# Fitting a nanobody to a Burkholderiales response regulator

How can a binder hold a surface that mixes acidic side chains, small nonpolar groups and exposed backbone? Burying the nonpolar groups releases water, but any polar group covered along the way needs a new partner. A nanobody faces this problem at a site made of helices and a strand edge on a response regulator from Burkholderiales.

Target sequence: MSTPISPSEPALRVGVVEDDMASRDTFVAMIGAQPDLALAMVAASCTEALDLLPQAPMDVLLVDLGLPDGSGLDVIRAARVQWPDCGILVSTIFGDEDHVLRSIEAGAMGYLLKDVSAAELAQEIRSLHAGGSPISPMVARKILARAAASLLPA

Starting nanobody: QVQLVETGGGLVQAGGSLRLSCAASGNVSNINTMGWYRQAPGKQRELVAAITSQGPTFYADSVQGRFTISRDNAKNAVYLQMNSLTPEDTAVYFCNAIILTGGSGGLAQHYWGQGTQVTVSS

This is the structural model for those sequences.
Amino acid sequence: MSTPISPSEPALRVGVVEDDMASRDTFVAMIGAQPDLALAMVAASCTEALDLLPQAPMDVLLVDLGLPDGSGLDVIRAARVQWPDCGILVSTIFGDEDHVLRSIEAGAMGYLLKDVSAAELAQEIRSLHAGGSPISPMVARKILARAAASLLPA
Amino acid sequence: QVQLVETGGGLVQAGGSLRLSCAASGNVSNINTMGWYRQAPGKQRELVAAITSQGPTFYADSVQGRFTISRDNAKNAVYLQMNSLTPEDTAVYFCNAIILTGGSGGLAQHYWGQGTQVTVSS
Repeated sequence: MSTPISPSEPALRVGVVEDDMASRDTFVAMIGAQPDLALAMVAASCTEALDLLPQAPMDVLLVDLGLPDGSGLDVIRAARVQWPDCGILVSTIFGDEDHVLRSIEAGAMGYLLKDVSAAELAQEIRSLHAGGSPISPMVARKILARAAASLLPA
Repeated sequence: QVQLVETGGGLVQAGGSLRLSCAASGNVSNINTMGWYRQAPGKQRELVAAITSQGPTFYADSVQGRFTISRDNAKNAVYLQMNSLTPEDTAVYFCNAIILTGGSGGLAQHYWGQGTQVTVSS
């Protein structure tokens, strides 16, 4: 009989919402490779994510905005209501400007490119949980450009 | 529930080889990822190798090129071939499985074996 054995320190619970099977499996394996991270849920669609969220306490949610049956923004909003302390990390391709800004409005706190390494993913998750806002330079430029049109300094 | 049973550990001389096996039983239809971790005395548990249901494998840098993970889906088993062993490989090796309640998605459940000792003498 195998017994679930937690790490000696509490693991950060991570949810993954990603429609591409290869990317989804890669993120699952990358998170599982880290002793201080534990996978909480995996969803391939907006509908599946919304059904699972109430059952999956989590510390960080990795979400793709372009889901086949809806927007990752709806998932972000639901996660913020259900788990107010959950950090939201968006996975994206080359910092799609309009999606990035809408995700900030929905409550996203960090951004990573989908071609990230396992070590980089783990560091981004840890940074986000510690109160950071991990953002690639390309995405950061787009955020700063839009902030210049509003009150927020860079 | 899922049970994981490791075999194949033992004492081996530096430069030698060992093959670890882990068999999963119980409700095994939804195993997404299987892997091997190790913990040396006084150190944190670290990944050694993992293999996903879709085929990709992952290896710690310290074992790349020396260790090979493989999976037999018919037997729900995972294997770790360890070649060119060094004393730094001495540790308890744990089998791990990640099960998703919906197969390719769902709530994640993590299972660990009891561990098997590997000792590499110089």

All structures and binding changes here come from computation, with nothing measured in the lab. Residues are numbered sequentially along each chain, without an antibody numbering scheme. Each step alters the reference, meaning the best design so far.

## 1. Binder positions 54 and 110

Gln54 in CDR2 touches target Met21, while His110 in CDR3 rests against target Ala38 and Leu39 and hydrogen-bonds to the latter's backbone. With isoleucine in place of Gln54 and tryptophan in place of His110, is the variant worth making for tighter binding?

No, it is predicted to bind worse, and the reference stands. No reliable complex emerges. Tryptophan may be too bulky to preserve the backbone bond, but either substitution could be responsible.

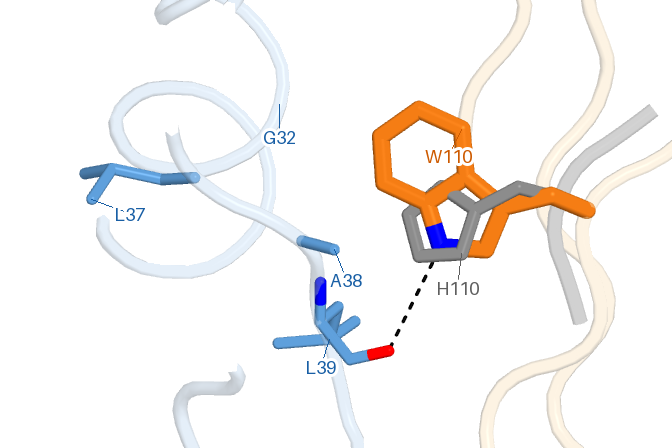
Tryptophan in place of His110 near target Ala38 and Leu39, with the old side chain gray, the new one orange and target residues blue, as in all close-ups. Here and below, any dashes link polar atoms that lie close in one sampled model; only those that persist from model to model count as bonds in the text.

## 2. Binder position 32

Asn32 in CDR1 only brushes target Asp25 and Val28. With glycine in place of Asn32, would the nanobody lose grip?

Yes, its predicted grip loosens, so asparagine stays. The variant's placement is uncertain, and such faint contacts hardly explain the loss. Glycine may make the loop too flexible.

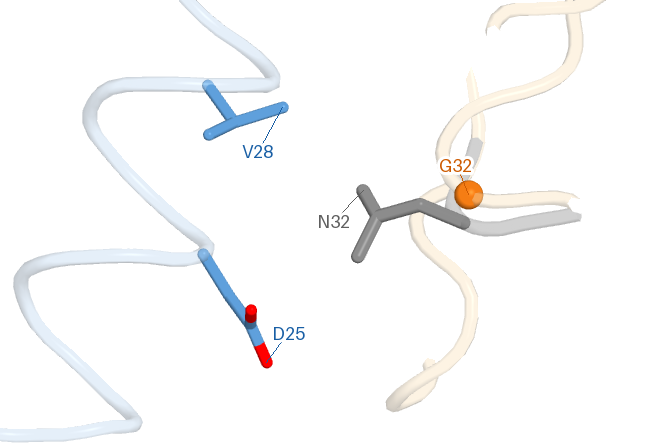
Glycine in place of Asn32, near target Asp25 and Val28.

## 3. Binder positions 54 and 108

Gln54 touches target Met21. Ala108 in CDR3 lies against target Leu39 and Ala40, sharing a backbone hydrogen bond with Ala40. How would binding shift with serine in place of Gln54 and tryptophan in place of Ala108?

It is expected to weaken, and neither substitution is kept. The model cannot place the variant confidently. A large ring might pry the paired backbones apart, though its effect is not separated from serine's.

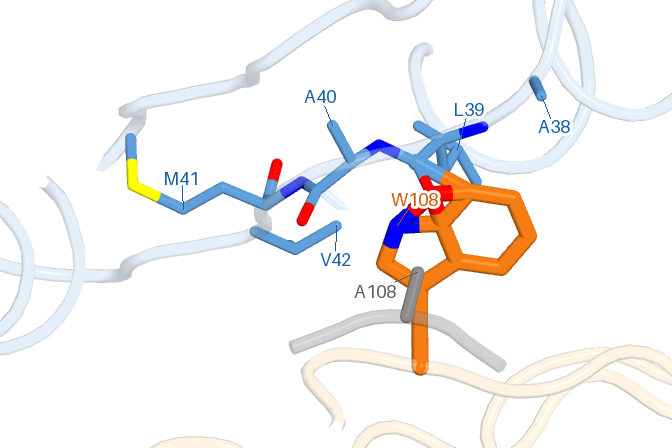
Tryptophan in place of Ala108, beside the target stretch from Ala38 to Val42.

## 4. Binder position 105

Gly105 in CDR3 grazes target Val42 and Glu48. How does threonine in place of Gly105 alter the interaction?

The modelled interaction is enhanced, and this variant becomes the reference. Thr105 contacts target Arg24, Val42, Ala43 and Glu48, and hydrogen-bonds to Glu48. Threonine plausibly suits this mixed patch because it offers a methyl group for packing and a hydroxyl for the carboxylate.

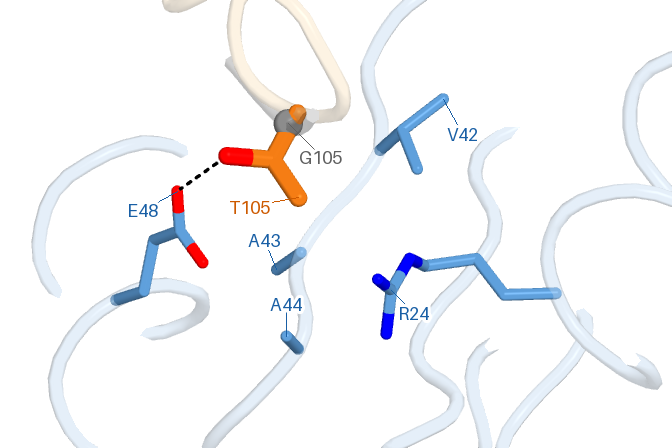
Threonine in place of Gly105, among target Arg24, Val42, Ala43 and Glu48.

## 5. Binder positions 100 and 108

Leu100 in CDR3 leans on target Val42, and Ala108 lies along target Leu39 and Ala40. Does binding get better or worse with phenylalanine in place of Leu100 and leucine in place of Ala108?

Much worse, by prediction, so both are discarded. No dependable binding position is found. Both substitutions add bulk beside the same target strand, which suggests crowding without showing which one matters.

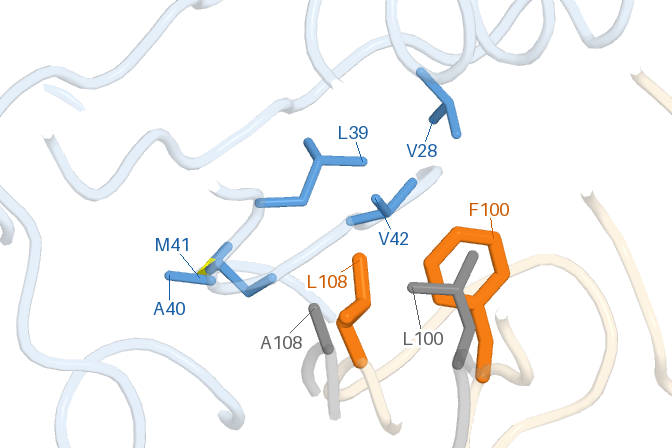
Phenylalanine in place of Leu100 and leucine in place of Ala108, near target Val28, Leu39, Ala40 and Val42.

## 6. Binder position 56

Pro56 in CDR2 makes no lasting contact with the target. Is a variant with arginine in place of Pro56 worth synthesizing?

Likely yes: predicted binding improves, and it becomes the reference. Arg56 touches and hydrogen-bonds to target Thr26, probably because its long, polar side chain spans a gap that proline cannot. Elsewhere, binder Arg45 gains contact with target Ile5, and binder Ile98 with target Leu39.

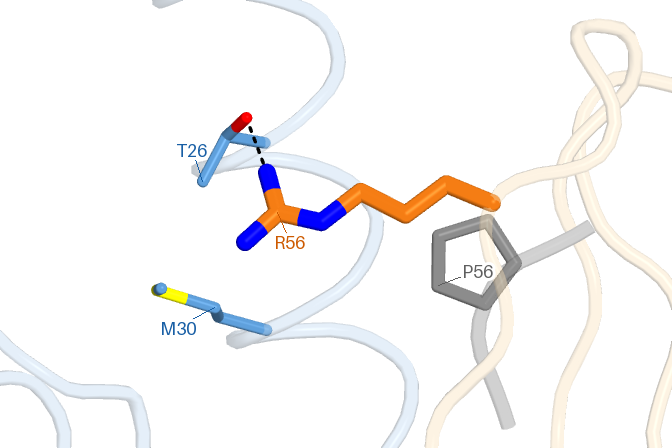
Arginine in place of Pro56, near target Thr26 and Met30.

## 7. Binder positions 56 and 105

Arg56 hydrogen-bonds to target Thr26. Thr105 bonds to target Glu48 and also touches Arg24 and Val42 through Ala44. Would alanine in place of Arg56 and glycine in place of Thr105 loosen the grip?

Yes, the computed grip loosens, and the reference is retained. Ala56 has no steady partner, and Gly105 only skims target Val42 and Glu48. Binder Ser104 gains a backbone hydrogen bond to target Arg24, apparently too little to replace two useful side chains.

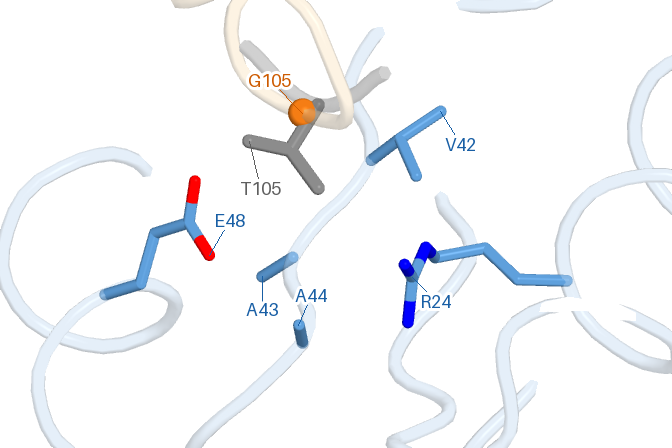
Glycine in place of Thr105, near target Arg24, Val42 and Glu48.

## 8. Binder position 105

Thr105 both packs against the target and hydrogen-bonds to its Glu48. How would binding shift with leucine in place of Thr105?

It is predicted to weaken, so threonine stays. Leu105 touches the same target residues but cannot bond to Glu48, suggesting that the hydroxyl matters beyond filling space. The effect may not be wholly local, since binder Ile98 loses target Leu39 and binder Arg45 trades target Ile5 for Pro7.

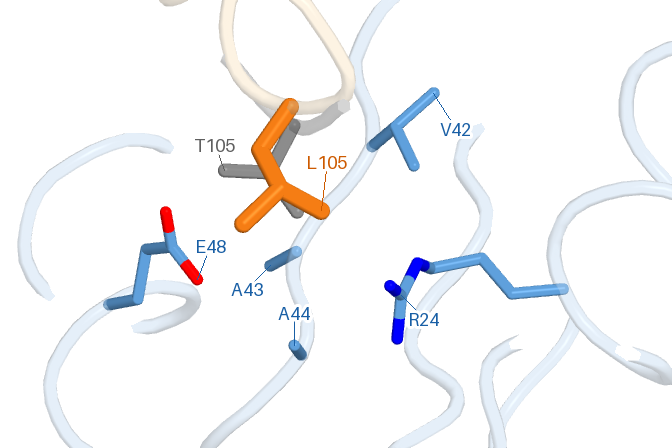
Leucine in place of Thr105, among target Arg24, Val42, Ala43, Ala44 and Glu48.

## 9. Binder positions 32 and 54

In the current reference, Asn32 just reaches target Val28, and Gln54 lightly touches target Met21 and Asp25. How do tyrosine in place of Asn32 and serine in place of Gln54 alter the interaction?

The predicted interaction is greatly enhanced, and both enter the reference. Tyr32 hydrogen-bonds to target Asp25 and lies against Val28, while Ser54 only grazes Asp25. Binder Arg56 and Phe58 also gain contact with Asp25, although some contacts in CDR3 fade. Tyrosine's ring and hydroxyl seem suited to neighboring nonpolar and acidic groups, but this step cannot divide the credit.

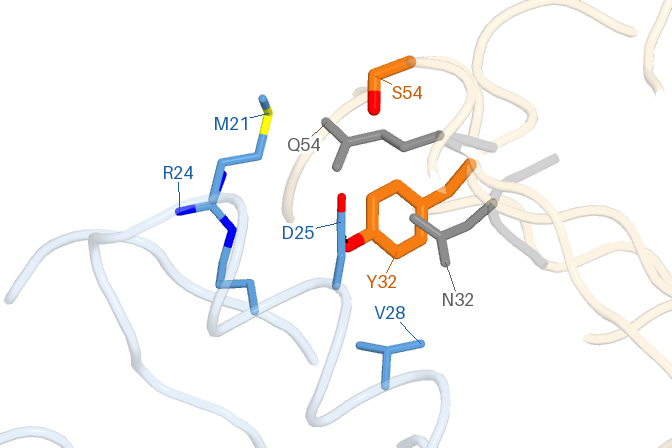
Tyrosine in place of Asn32 and serine in place of Gln54, near target Met21, Asp25 and Val28.

## 10. Binder positions 106 and 110

Gly106 in CDR3 shares a backbone hydrogen bond with target Val42, and His110 touches target Leu39 and bonds to its backbone. Is binding better or worse with tyrosine in place of both Gly106 and His110?

Far worse, according to the model, and the reference holds. With no trustworthy complex, the cause is uncertain. Either ring could disrupt the hydrogen bonds along the target strand.

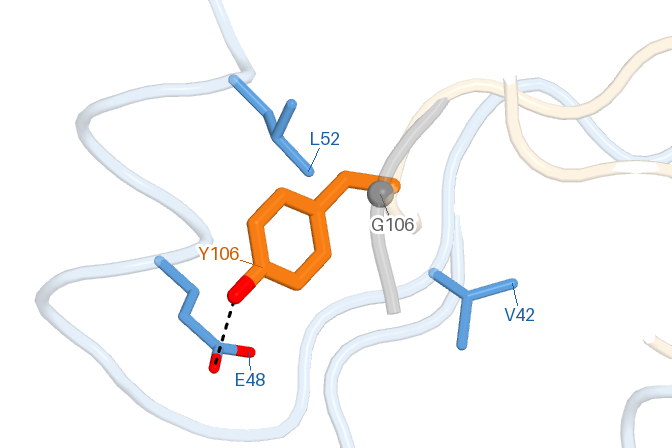
Tyrosine in place of Gly106, near target Val42, Glu48 and Leu52.

## 11. Binder positions 56 and 106

Arg56 now lies against target Ala22 and Asp25, while Gly106 pairs with the backbone of target Val42. Is it worth making a variant with histidine in place of Arg56 and serine in place of Gly106?

No, it is expected to bind far worse and is dropped. Its position on the target is unresolved. Histidine lacks arginine's reach and dependable charge, and even serine might disturb a backbone shape that glycine permits. Either could explain the result.

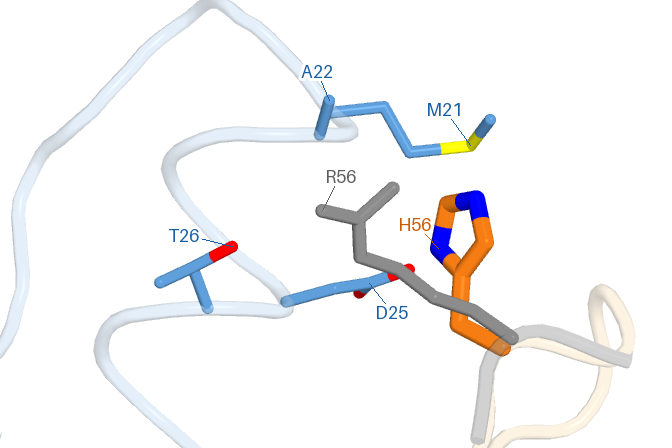
Histidine in place of Arg56, near target Ala22, Asp25 and Thr26.

## 12. Binder position 32

Tyr32 hydrogen-bonds to target Asp25 and covers Val28. Would valine in place of Tyr32 cost the nanobody its grip?

The predicted grip loosens sharply, so tyrosine stays. Val32 makes no bond to Asp25 and scarcely reaches Val28. Binder Arg56 also slips from target Asp25 to Thr26. This lone substitution supports a major role for tyrosine, probably through both reach and hydrogen bonding.

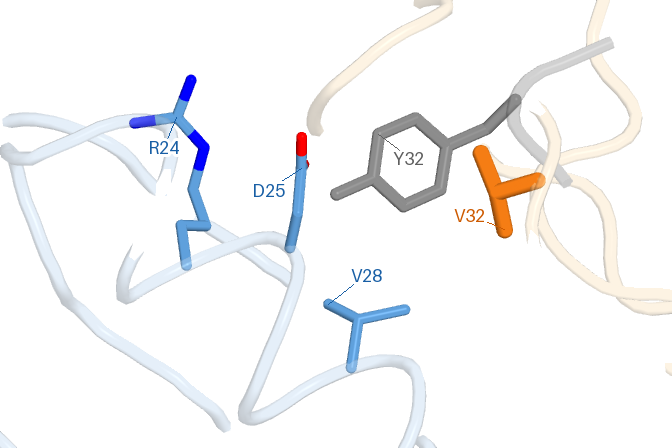
Valine in place of Tyr32, near target Arg24, Asp25 and Val28.

## 13. Binder positions 106 and 107

Gly106 bonds to the backbone of target Val42, and its CDR3 neighbor Leu107 nestles against target Leu52, Gln55 and Ala56. How would binding shift with leucine in place of Gly106 and methionine in place of Leu107?

It is computed to weaken greatly, leaving the reference unchanged. No convincing arrangement emerges. Methionine is a fairly conservative replacement, so suspicion falls on the added bulk at 106, though that is not tested alone.

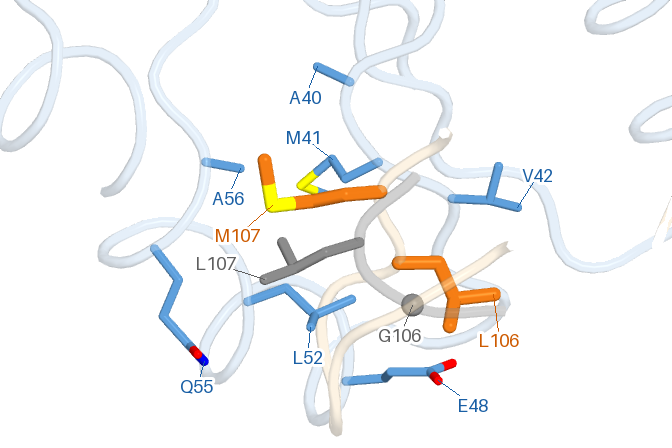
Leucine in place of Gly106 and methionine in place of Leu107, laid onto the earlier design's pose near target Val42, Leu52, Gln55 and Ala56.

## 14. Binder positions 32 and 98

Tyr32 engages target Asp25 and Val28, while Ile98 in CDR3 only brushes target Leu39. How do proline in place of Tyr32 and arginine in place of Ile98 alter the interaction?

The modelled interaction is greatly diminished, and neither is kept. The nanobody shifts, with Pro32 merely skimming target Val28 and Arg98 skimming target Ala38 and Leu39. Binder Thr52 and Arg56 lose target Asp25. Removing tyrosine could suffice, as in step 12, but arginine may contribute.

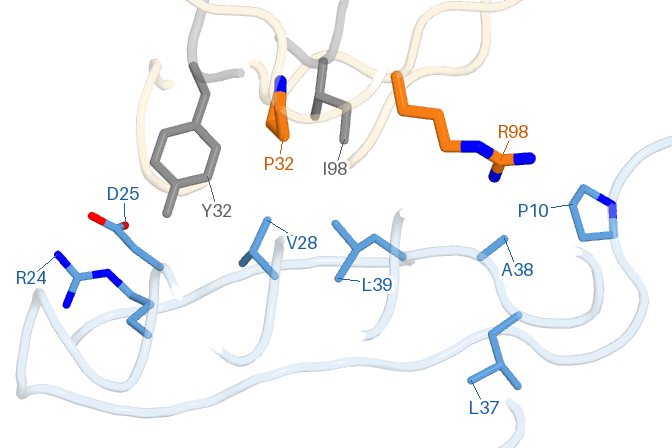
Proline in place of Tyr32 and arginine in place of Ile98, near target Asp25, Val28, Ala38 and Leu39.

## 15. Binder positions 106 and 107

Gly106 pairs with target Val42, and Leu107 sits against target Leu52, Gln55 and Ala56. Does binding get better or worse with arginine in place of Gly106 and tyrosine in place of Leu107?

Far worse is the prediction, and the reference remains. The model gives no reliable fit. Two larger side chains may overfill the space between the target's strand and helix.

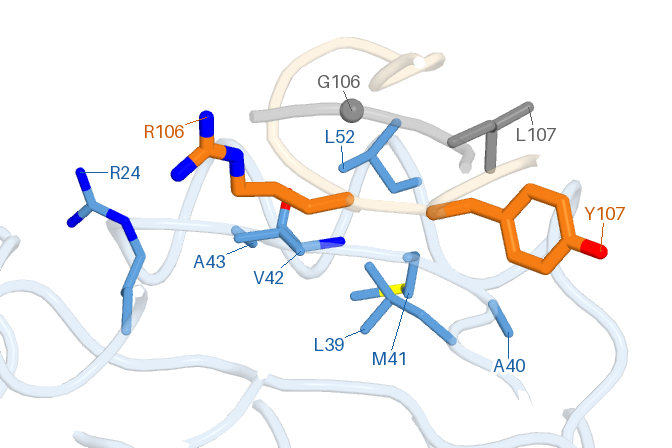
Arginine in place of Gly106 and tyrosine in place of Leu107, laid onto the earlier design's pose near target Ala40, Val42 and Leu52.

## 16. Binder position 32

Tyr32 offers a hydrogen bond to target Asp25 and a ring to Val28. Is histidine in place of Tyr32 worth making for tighter binding?

No, predicted binding is worse, though the loss is smaller than with valine. Tyrosine stays. His32 keeps the bond to Asp25 and touches both target residues, so its own contacts do not explain the decline. Its shorter side chain may reseat the nanobody: binder Tyr37 moves from target Gly32 to Ala33, and binder Ser54 gains a bond to Asp25 while Thr52 loses contact with it.

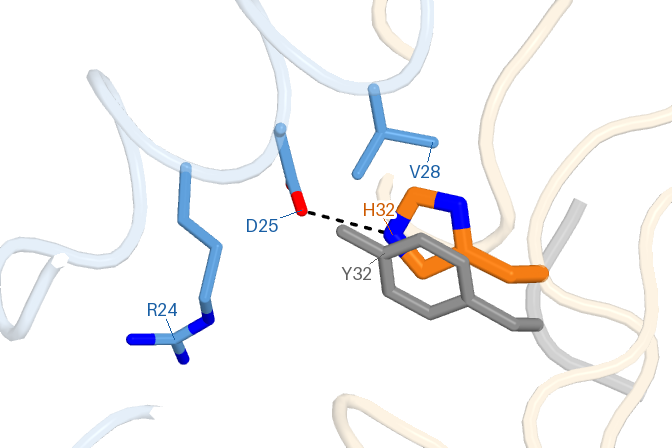
Histidine in place of Tyr32, near target Asp25 and Val28.

## 17. Binder positions 33 and 102

Thr33 in CDR1 grazes target Val28, and Gly102 in CDR3 has no steady target contact. With methionine in place of Thr33 and arginine in place of Gly102, would the grip loosen?

No, it is predicted to tighten, and both join the reference. Met33 settles against target Val28. Arg102 forms salt bridges with target Glu48 and Asp51 and touches Glu48 and Leu52. Added nonpolar contact and complementary charge are both plausible causes, and neither is isolated.

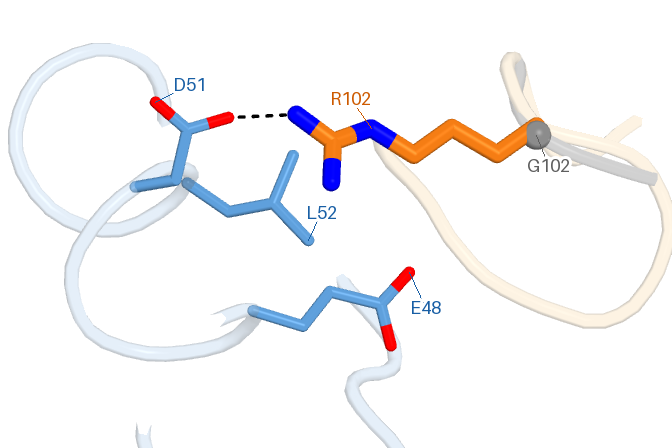
Arginine in place of Gly102, near target Glu48, Asp51 and Leu52.

## What this target wants from a binder

The best design is the reference after step 17, carrying Tyr32, Met33, Ser54, Arg56, Arg102 and Thr105. It has a confidently modelled interface and is predicted to bind far better than the starting nanobody.

Final nanobody: QVQLVETGGGLVQAGGSLRLSCAASGNVSNIYMMGWYRQAPGKQRELVAAITSSGRTFYADSVQGRFTISRDNAKNAVYLQMNSLTPEDTAVYFCNAIILTRGSTGLAQHYWGQGTQVTVSS

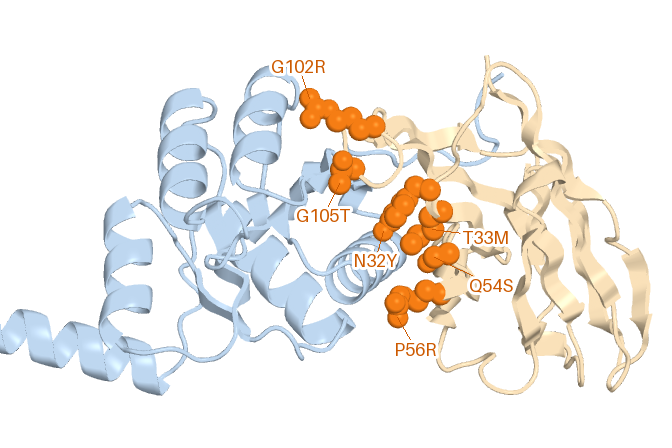
The whole final complex, with the target pale blue, the binder pale orange and side chains that differ from the start as orange spheres.

The predictions favor polar partners for the target's acids, backed by nonpolar packing. Around target Asp25 and Val28, that means binder Tyr32, a long ring that can hydrogen-bond, and Arg56, which ends up salt-bridged to Asp25. At target Glu48, it means the small, hydroxyl-bearing Thr105. Nonpolar Met33 and positively charged Arg102 fit the same pattern but are supported only as a pair, and Ser54 has no demonstrated benefit of its own.

The predictions also favor preserving CDR3's fit along the target strand. Binder Gly106 and Ala108 pair with the backbone of target Val42 and Ala40, His110 bonds to the backbone of Leu39, and Leu100 and Leu107 supply aliphatic packing. Binder Tyr37, Leu47 and Phe58 add framework and CDR2 contacts along the helix from target Asp25 to Ala33.

Larger side chains at binder positions 100, 106, 107, 108 and 110 look best avoided, although each of these is tested only alongside another substitution. The clearest warnings from single substitutions are against shortening Tyr32 and against trading Thr105 for a side chain that cannot hydrogen-bond.